Fitting a nanobody to a DUF4258 protein

The target is a DUF4258 domain-containing protein from Methanobacterium, possibly just one domain of it. The site consists mainly of a helix near its N-terminus and a neighbouring strand, and the binder is a nanobody of 116 residues. Every structure and outcome here is a computer prediction, and none has been measured in a laboratory.

The target sequence is: MTSPIAHALTRLSECNQNQIEIGPHAKDRMEDRNINENLIYDYLVKKDVSGILQQRKNRFKLFYKQDDSRINHDLIIIIDFENSKEKDIKVVTTYEQSVKVRER

The starting nanobody is: QVQLQESGGGLVQAGGSLRLSCVASGRLGESTLVVWFRQAPGKERKFVAAIIKKLKAYAESVKGRFTISRDNAKNTVHLQMNSLKPEDTAVYYCHSWNSKTDDDYWGKGTQVTVSS

Co-folded model of the target and the binder:
Amino acid sequence: MTSPIAHALTRLSECNQNQIEIGPHAKDRMEDRNINENLIYDYLVKKDVSGILQQRKNRFKLFYKQDDSRINHDLIIIIDFENSKEKDIKVVTTYEQSVKVRER
Amino acid sequence: QVQLQESGGGLVQAGGSLRLSCVASGRLGESTLVVWFRQAPGKERKFVAAIIKKLKAYAESVKGRFTISRDNAKNTVHLQMNSLKPEDTAVYYCHSWNSKTDDDYWGKGTQVTVSS
């Protein structure tokens, strides 16, 4: 029996940039937080997920370590998986979170 | 047909470290997902960590403490467990799943016991 996280990781490992939609709420949050859209695409397509948590049946919270060692924050991307073949992943929101929270 | 065998479990003091290994009898393809699960007595089997291709993921409860890695030359997946807590006590299972063929295999498990 394969877990929801196993399915999510498999879909994430196979996705490319043209299958990712960034929703309007997420775009507002990115502007407020000075987060570049291309950074989101890069992380979802290319980077290791340092943590994953299922929030709802189709919604997952992804934790990413940032590449700059001077940055003391994780990048958090919350995604929904969609049923459409053309847009497999919808970014719901994104923000940065202090790495000291992980230590607790 | 792939067979999985876990090793590296044992008894360790809280705060200590263990390294688990999952050895496959045949080559695991790049599209094969390998997952560590754990099961404490009387509880459901729970996700711990997974690896597919270069992608790695962890349960929130182990994030920052556990590291999963793959050695393709040896058909082996490792789980490095640091800062162990009594709550980590469980039988740890290795599971492989190929999404293309829907083949899945389970190891028999290895016991990890963390004493306070």

Each mutant is made from, and compared with, the best design so far, called the baseline. Its replacements are carried forward only if it improves on that baseline.

If H95L+W97L is made in the binder's CDR3, would you call the result a stronger or weaker binder? Weaker, by prediction. W97 lies against target T2 and H7, H95 has no steady contact, and the mutant cannot be placed reliably. Losing the broad tryptophan ring is a plausible cause, but the two replacements are not separated.

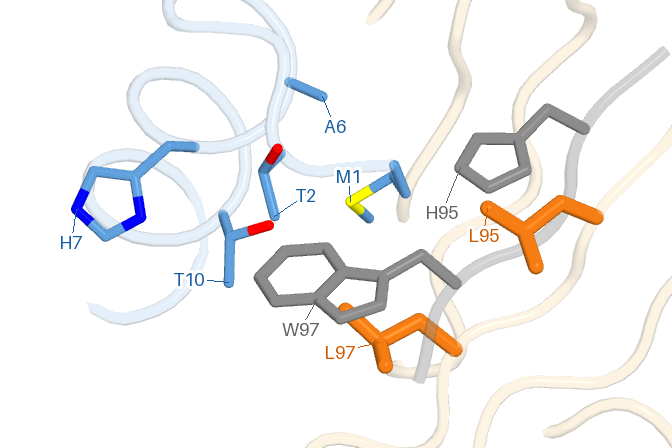
H95L+W97L near target T2 and H7, with old side chains gray, new ones orange and target residues blue. In every panel, a dashed line is a polar contact in that particular model; the discussion ignores those that don't recur across predictions.

Would you expect K56R, in CDR2, to destabilise the complex? No, the complex is likely stabilised. Both residues make a backbone hydrogen bond with target V49, but arginine also rests against target D48, adding a salt bridge and a hydrogen bond. Its long, positive side chain seems well suited to that acid. Binder Y58 gains a backbone bond to target V49, while binder L55 and K63 lose some packing. K56R joins the baseline.

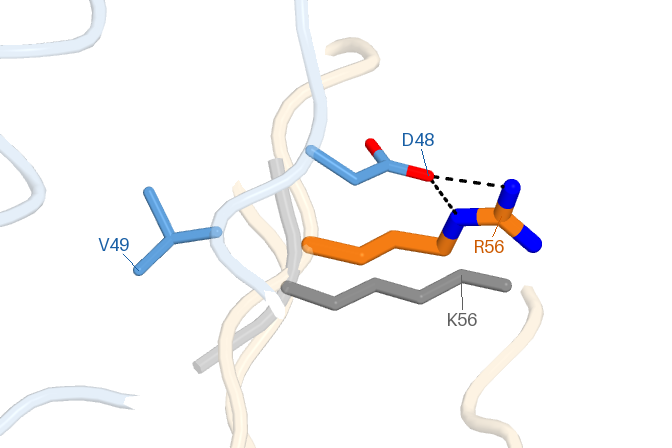
K56R beside target D48 and V49.

How does S99E, in CDR3, alter the interaction? The predicted interaction is greatly diminished. The serine only grazes target T10 and E14, and the mutant has no dependable binding position. A larger, negative side chain may be repelled by E14.

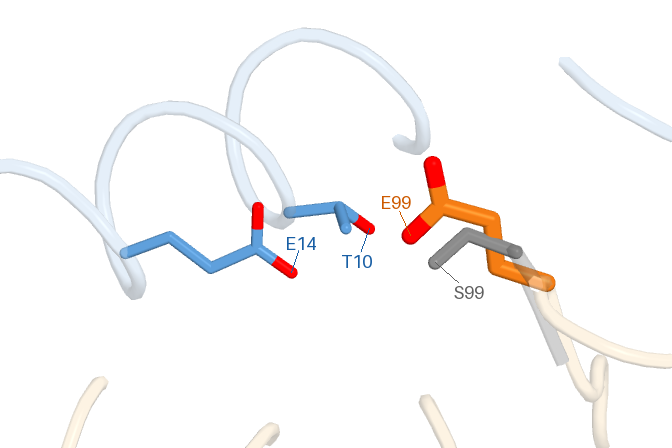
S99E near target T10 and E14.

What binding would you expect from L55I, in CDR2, relative to the baseline? It is likely much impaired. Leucine nestles against L9, L12 and S13 of the target helix, whereas isoleucine yields no convincing complex. Both are hydrophobic, so shape probably matters: isoleucine branches closer to the backbone.

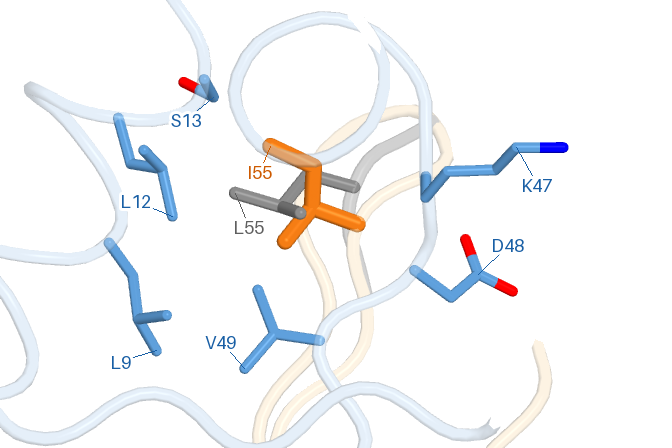
L55I among target L9, L12 and S13.

Does R56K+A57G, in CDR2, make a stronger or weaker binder? A weaker one is predicted. Lysine keeps the backbone bond to target V49 but gives up the salt bridge to D48. Glycine scarcely reaches target L9 and V49, where alanine fitted, and binder F47 loses contact with target L9 and I52. Either replacement could contribute.

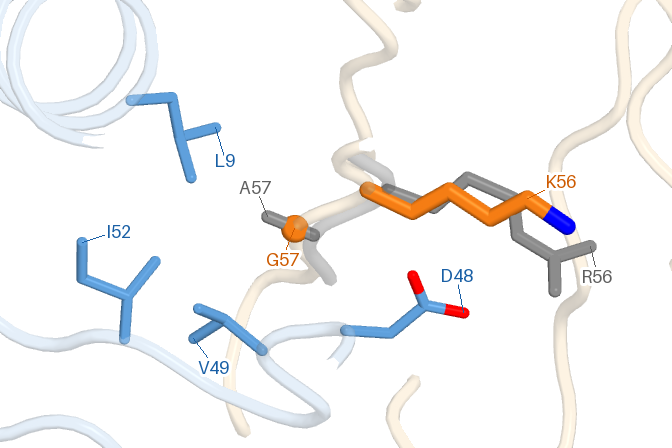
R56K+A57G near target L9, D48 and V49.

Would L55T+R56Q destabilise the complex? Yes, it is likely destabilised severely, and no reliable arrangement emerges. Threonine offers the target helix less hydrophobic surface than leucine, and neutral glutamine cannot form arginine's salt bridge with target D48, so both may hurt.

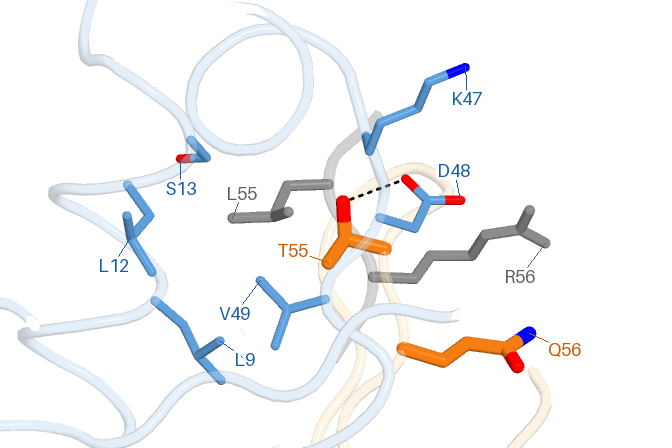
L55T+R56Q near target L9, L12, S13 and D48.

What does R56T alone do to the interaction? It sharply diminishes it in the prediction. Arginine engages target D48 and V49, while the threonine mutant finds no settled position. The starting lysine holds its place without a salt bridge, so threonine's shortness, branching or lack of charge probably costs more than that one bond.

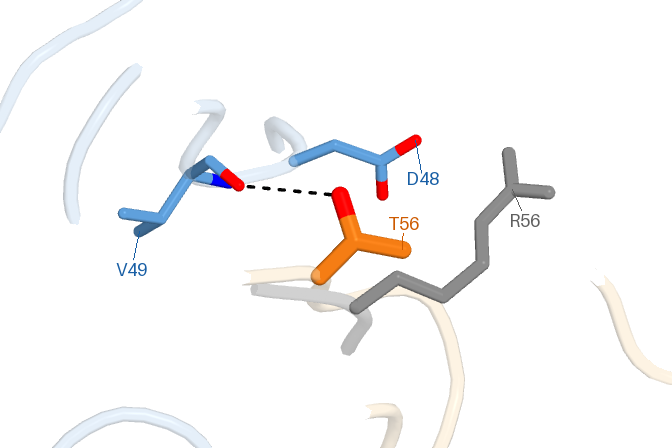
R56T beside target D48 and V49.

How should L55W+R56N bind compared with the baseline? Binding is likely far poorer, and the mutant's placement is uncertain. Tryptophan may be too bulky for leucine's spot on the target helix, and asparagine has no charge to pair with target D48.

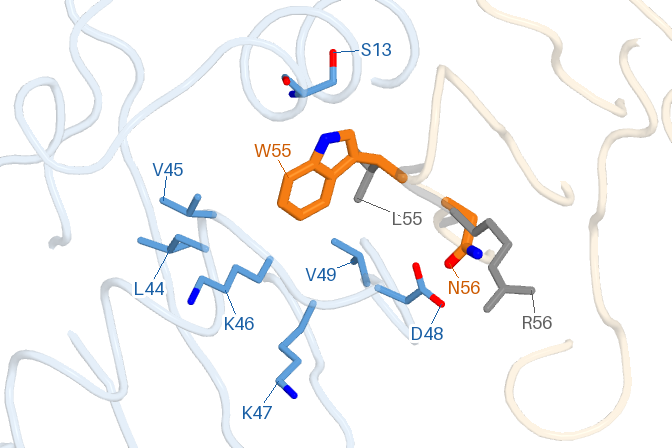
L55W+R56N overlaid on the baseline's pose, near target S13, K47, D48 and V49.

If L33Q is made in CDR1, is the binder stronger or weaker? Much weaker, as computed. Leucine covers target A6, and with glutamine the nanobody no longer docks convincingly. A polar amide is probably a poor partner for this nonpolar patch.

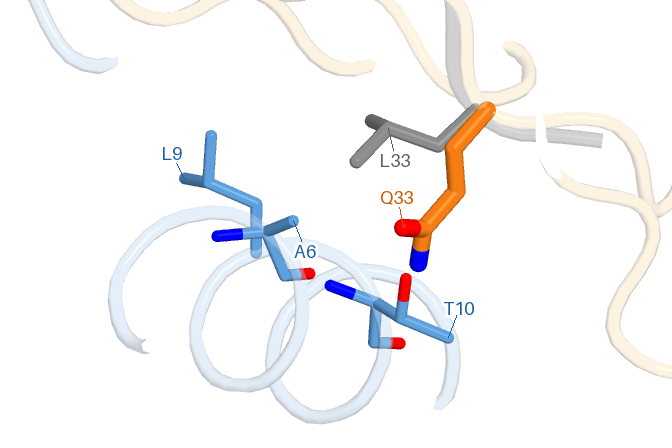
L33Q overlaid on the baseline's pose, near target A6, L9 and T10.

Would you expect A50Y, in CDR2, to destabilise the complex? Yes, the predicted loss is large. Alanine just brushes target L9, which might suggest room to grow, yet tyrosine leaves no trustworthy fit. The space may be too small for a ring.

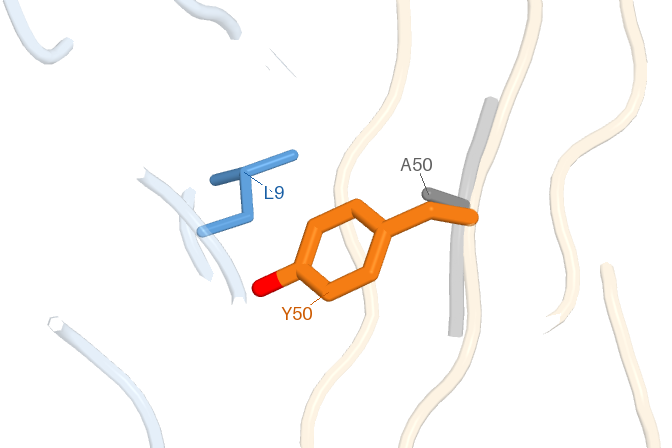
A50Y beside target L9.

How does L55V+R56Q change the interaction? The modelled interaction is greatly diminished, with no clear binding position. Valine may fall short of leucine's contacts with target L9, L12 and S13, while glutamine again removes the charge facing target D48.

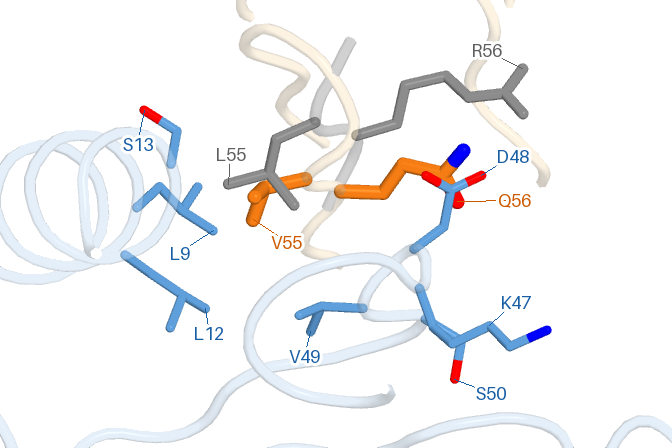
L55V+R56Q near target L9, L12, S13 and D48.

What outcome would you expect for L33Y+Y58H, spanning CDR1 and CDR2? Binding is likely heavily impaired. In the baseline, L33 meets target A6, and Y58 lies on target S50 while bonding through its backbone to target V49 and I52. The mutant cannot be positioned with confidence, so crowding at the helix and disturbance of the strand pairing both remain possible.

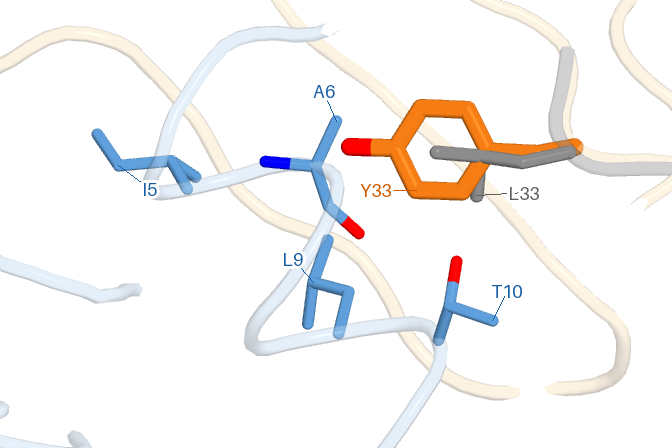
The L33Y replacement near target I5, A6, L9 and T10.

Would you call I52R+L55I, in CDR2, a stronger or weaker binder? It is predicted to be far weaker. Binder I52 normally sits against target T10 and S13, and L55 lies on the same helix, but this mutant has no reliable fit. L55I is already very damaging alone, so little can be learned about the arginine.

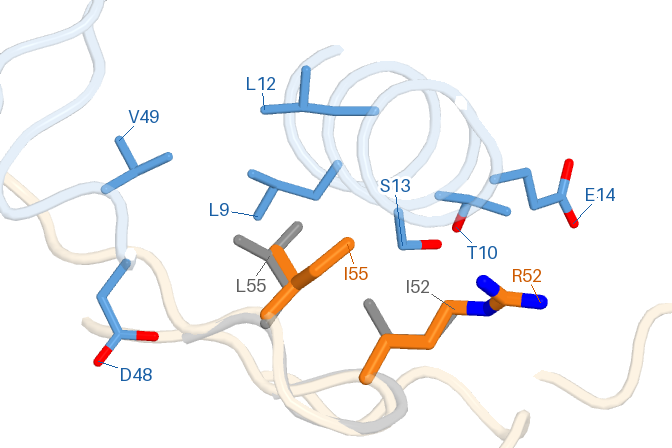
I52R+L55I overlaid on the baseline's pose, near target L9, T10, L12 and S13.

Does K53T+Y58I, also in CDR2, destabilise the complex? Yes, likely by a wide margin, and its geometry becomes uncertain. K53 only skims target S13 and E14, whereas Y58 pairs with the target strand. Losing the ring over target S50 or the positive charge near E14 could be responsible.

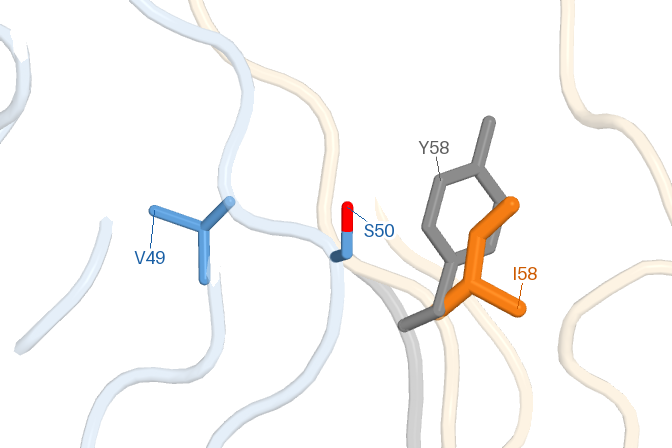
The Y58I replacement beside target V49 and S50.

How does L33S+I52T affect the interaction? The predicted interaction is diminished, though the nanobody still docks. Serine makes only glancing contact with target A6 and T10, and threonine meets target L9 in place of T10 and S13. Binder K54 gains a hydrogen bond to the backbone of target S13, and W97 shifts from target A6 to T10, but binder L55 loses target L9. The smaller, polar pair seems to cover the helix less well.

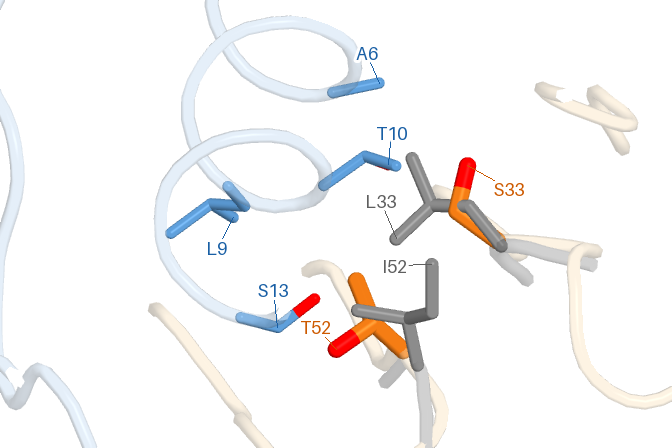
L33S+I52T near target A6, L9, T10 and S13.

Where would you place L55I+Y58T relative to the baseline? Binding is likely impaired. The replacements alter side chains lying on the target's helix and strand respectively, and no dependable complex results. The drop is milder than with L55I alone, which the contacts do not explain.

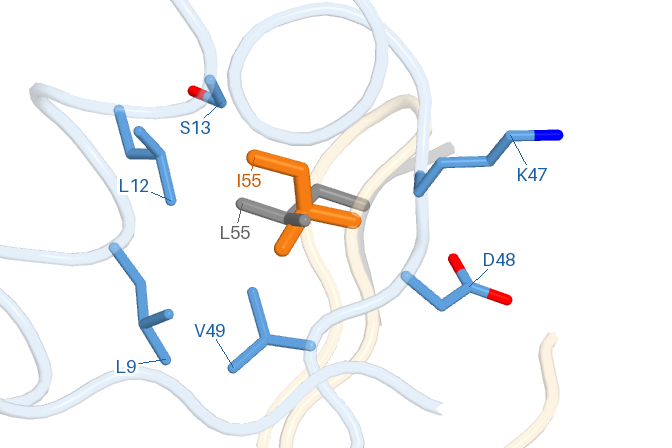
The L55I replacement near target L9, L12 and S13.

If L33I+D104E is made, in CDR1 and CDR3, is the binder stronger or weaker? Much stronger, by prediction. Isoleucine keeps leucine's contact with target A6 and adds L9. Glutamate loses aspartate's hydrogen bond to the backbone of target M1 and hardly touches that residue, while binder W97 loses target A6. Better hydrophobic fit at position 33 is a plausible explanation, but neither replacement is tested alone. Both join the baseline.

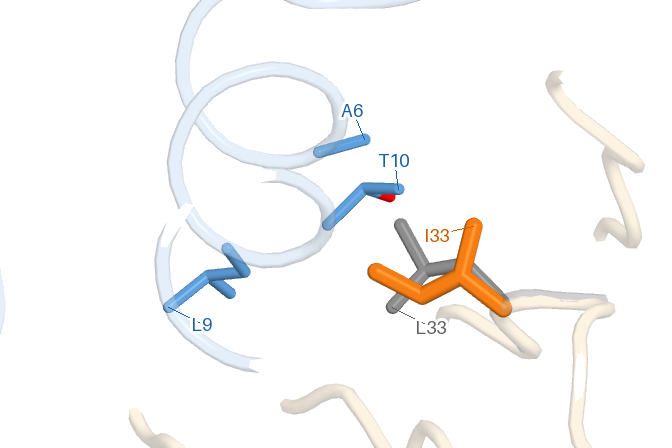
The L33I replacement near target A6, L9 and T10.

The best design overall is L33I+K56R+D104E. It is predicted to bind far better than the starting nanobody, with moderate confidence in the modelled interface.

Its sequence is: QVQLQESGGGLVQAGGSLRLSCVASGRLGESTIVVWFRQAPGKERKFVAAIIKKLRAYAESVKGRFTISRDNAKNTVHLQMNSLKPEDTAVYYCHSWNSKTDDEYWGKGTQVTVSS

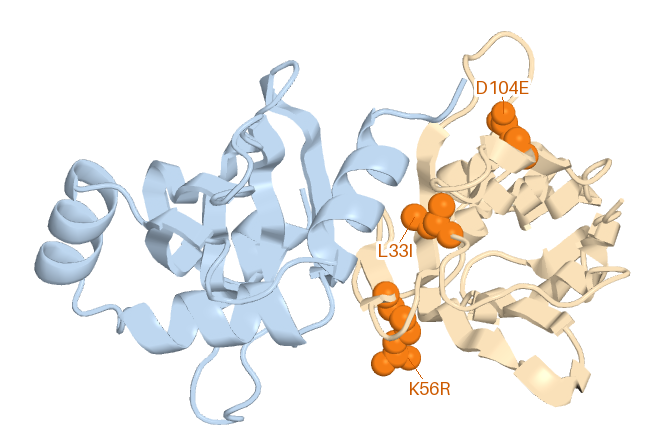
The final complex, with the target pale blue, the binder pale orange and the side chains of L33I+K56R+D104E as orange spheres.

Against this target, the predictions favor hydrophobic cover for the helix around target A6 and L9, supplied by binder I33, F47, I52 and L55, with W97 over target T2, H7 and T10. Shape appears to matter as much as hydrophobicity: every mutant lacking leucine at 55 fares worse, while isoleucine at 33 does well in company with E104. Along the target strand, they favor backbone pairing through binder positions 56 and 58, with arginine at 56 to meet target D48, alanine kept at 57 and tyrosine at 58. They argue against glutamine at binder position 33, a bulky ring at 50, isoleucine at 55, a short neutral side chain at 56, and a negative charge at 99 near target E14.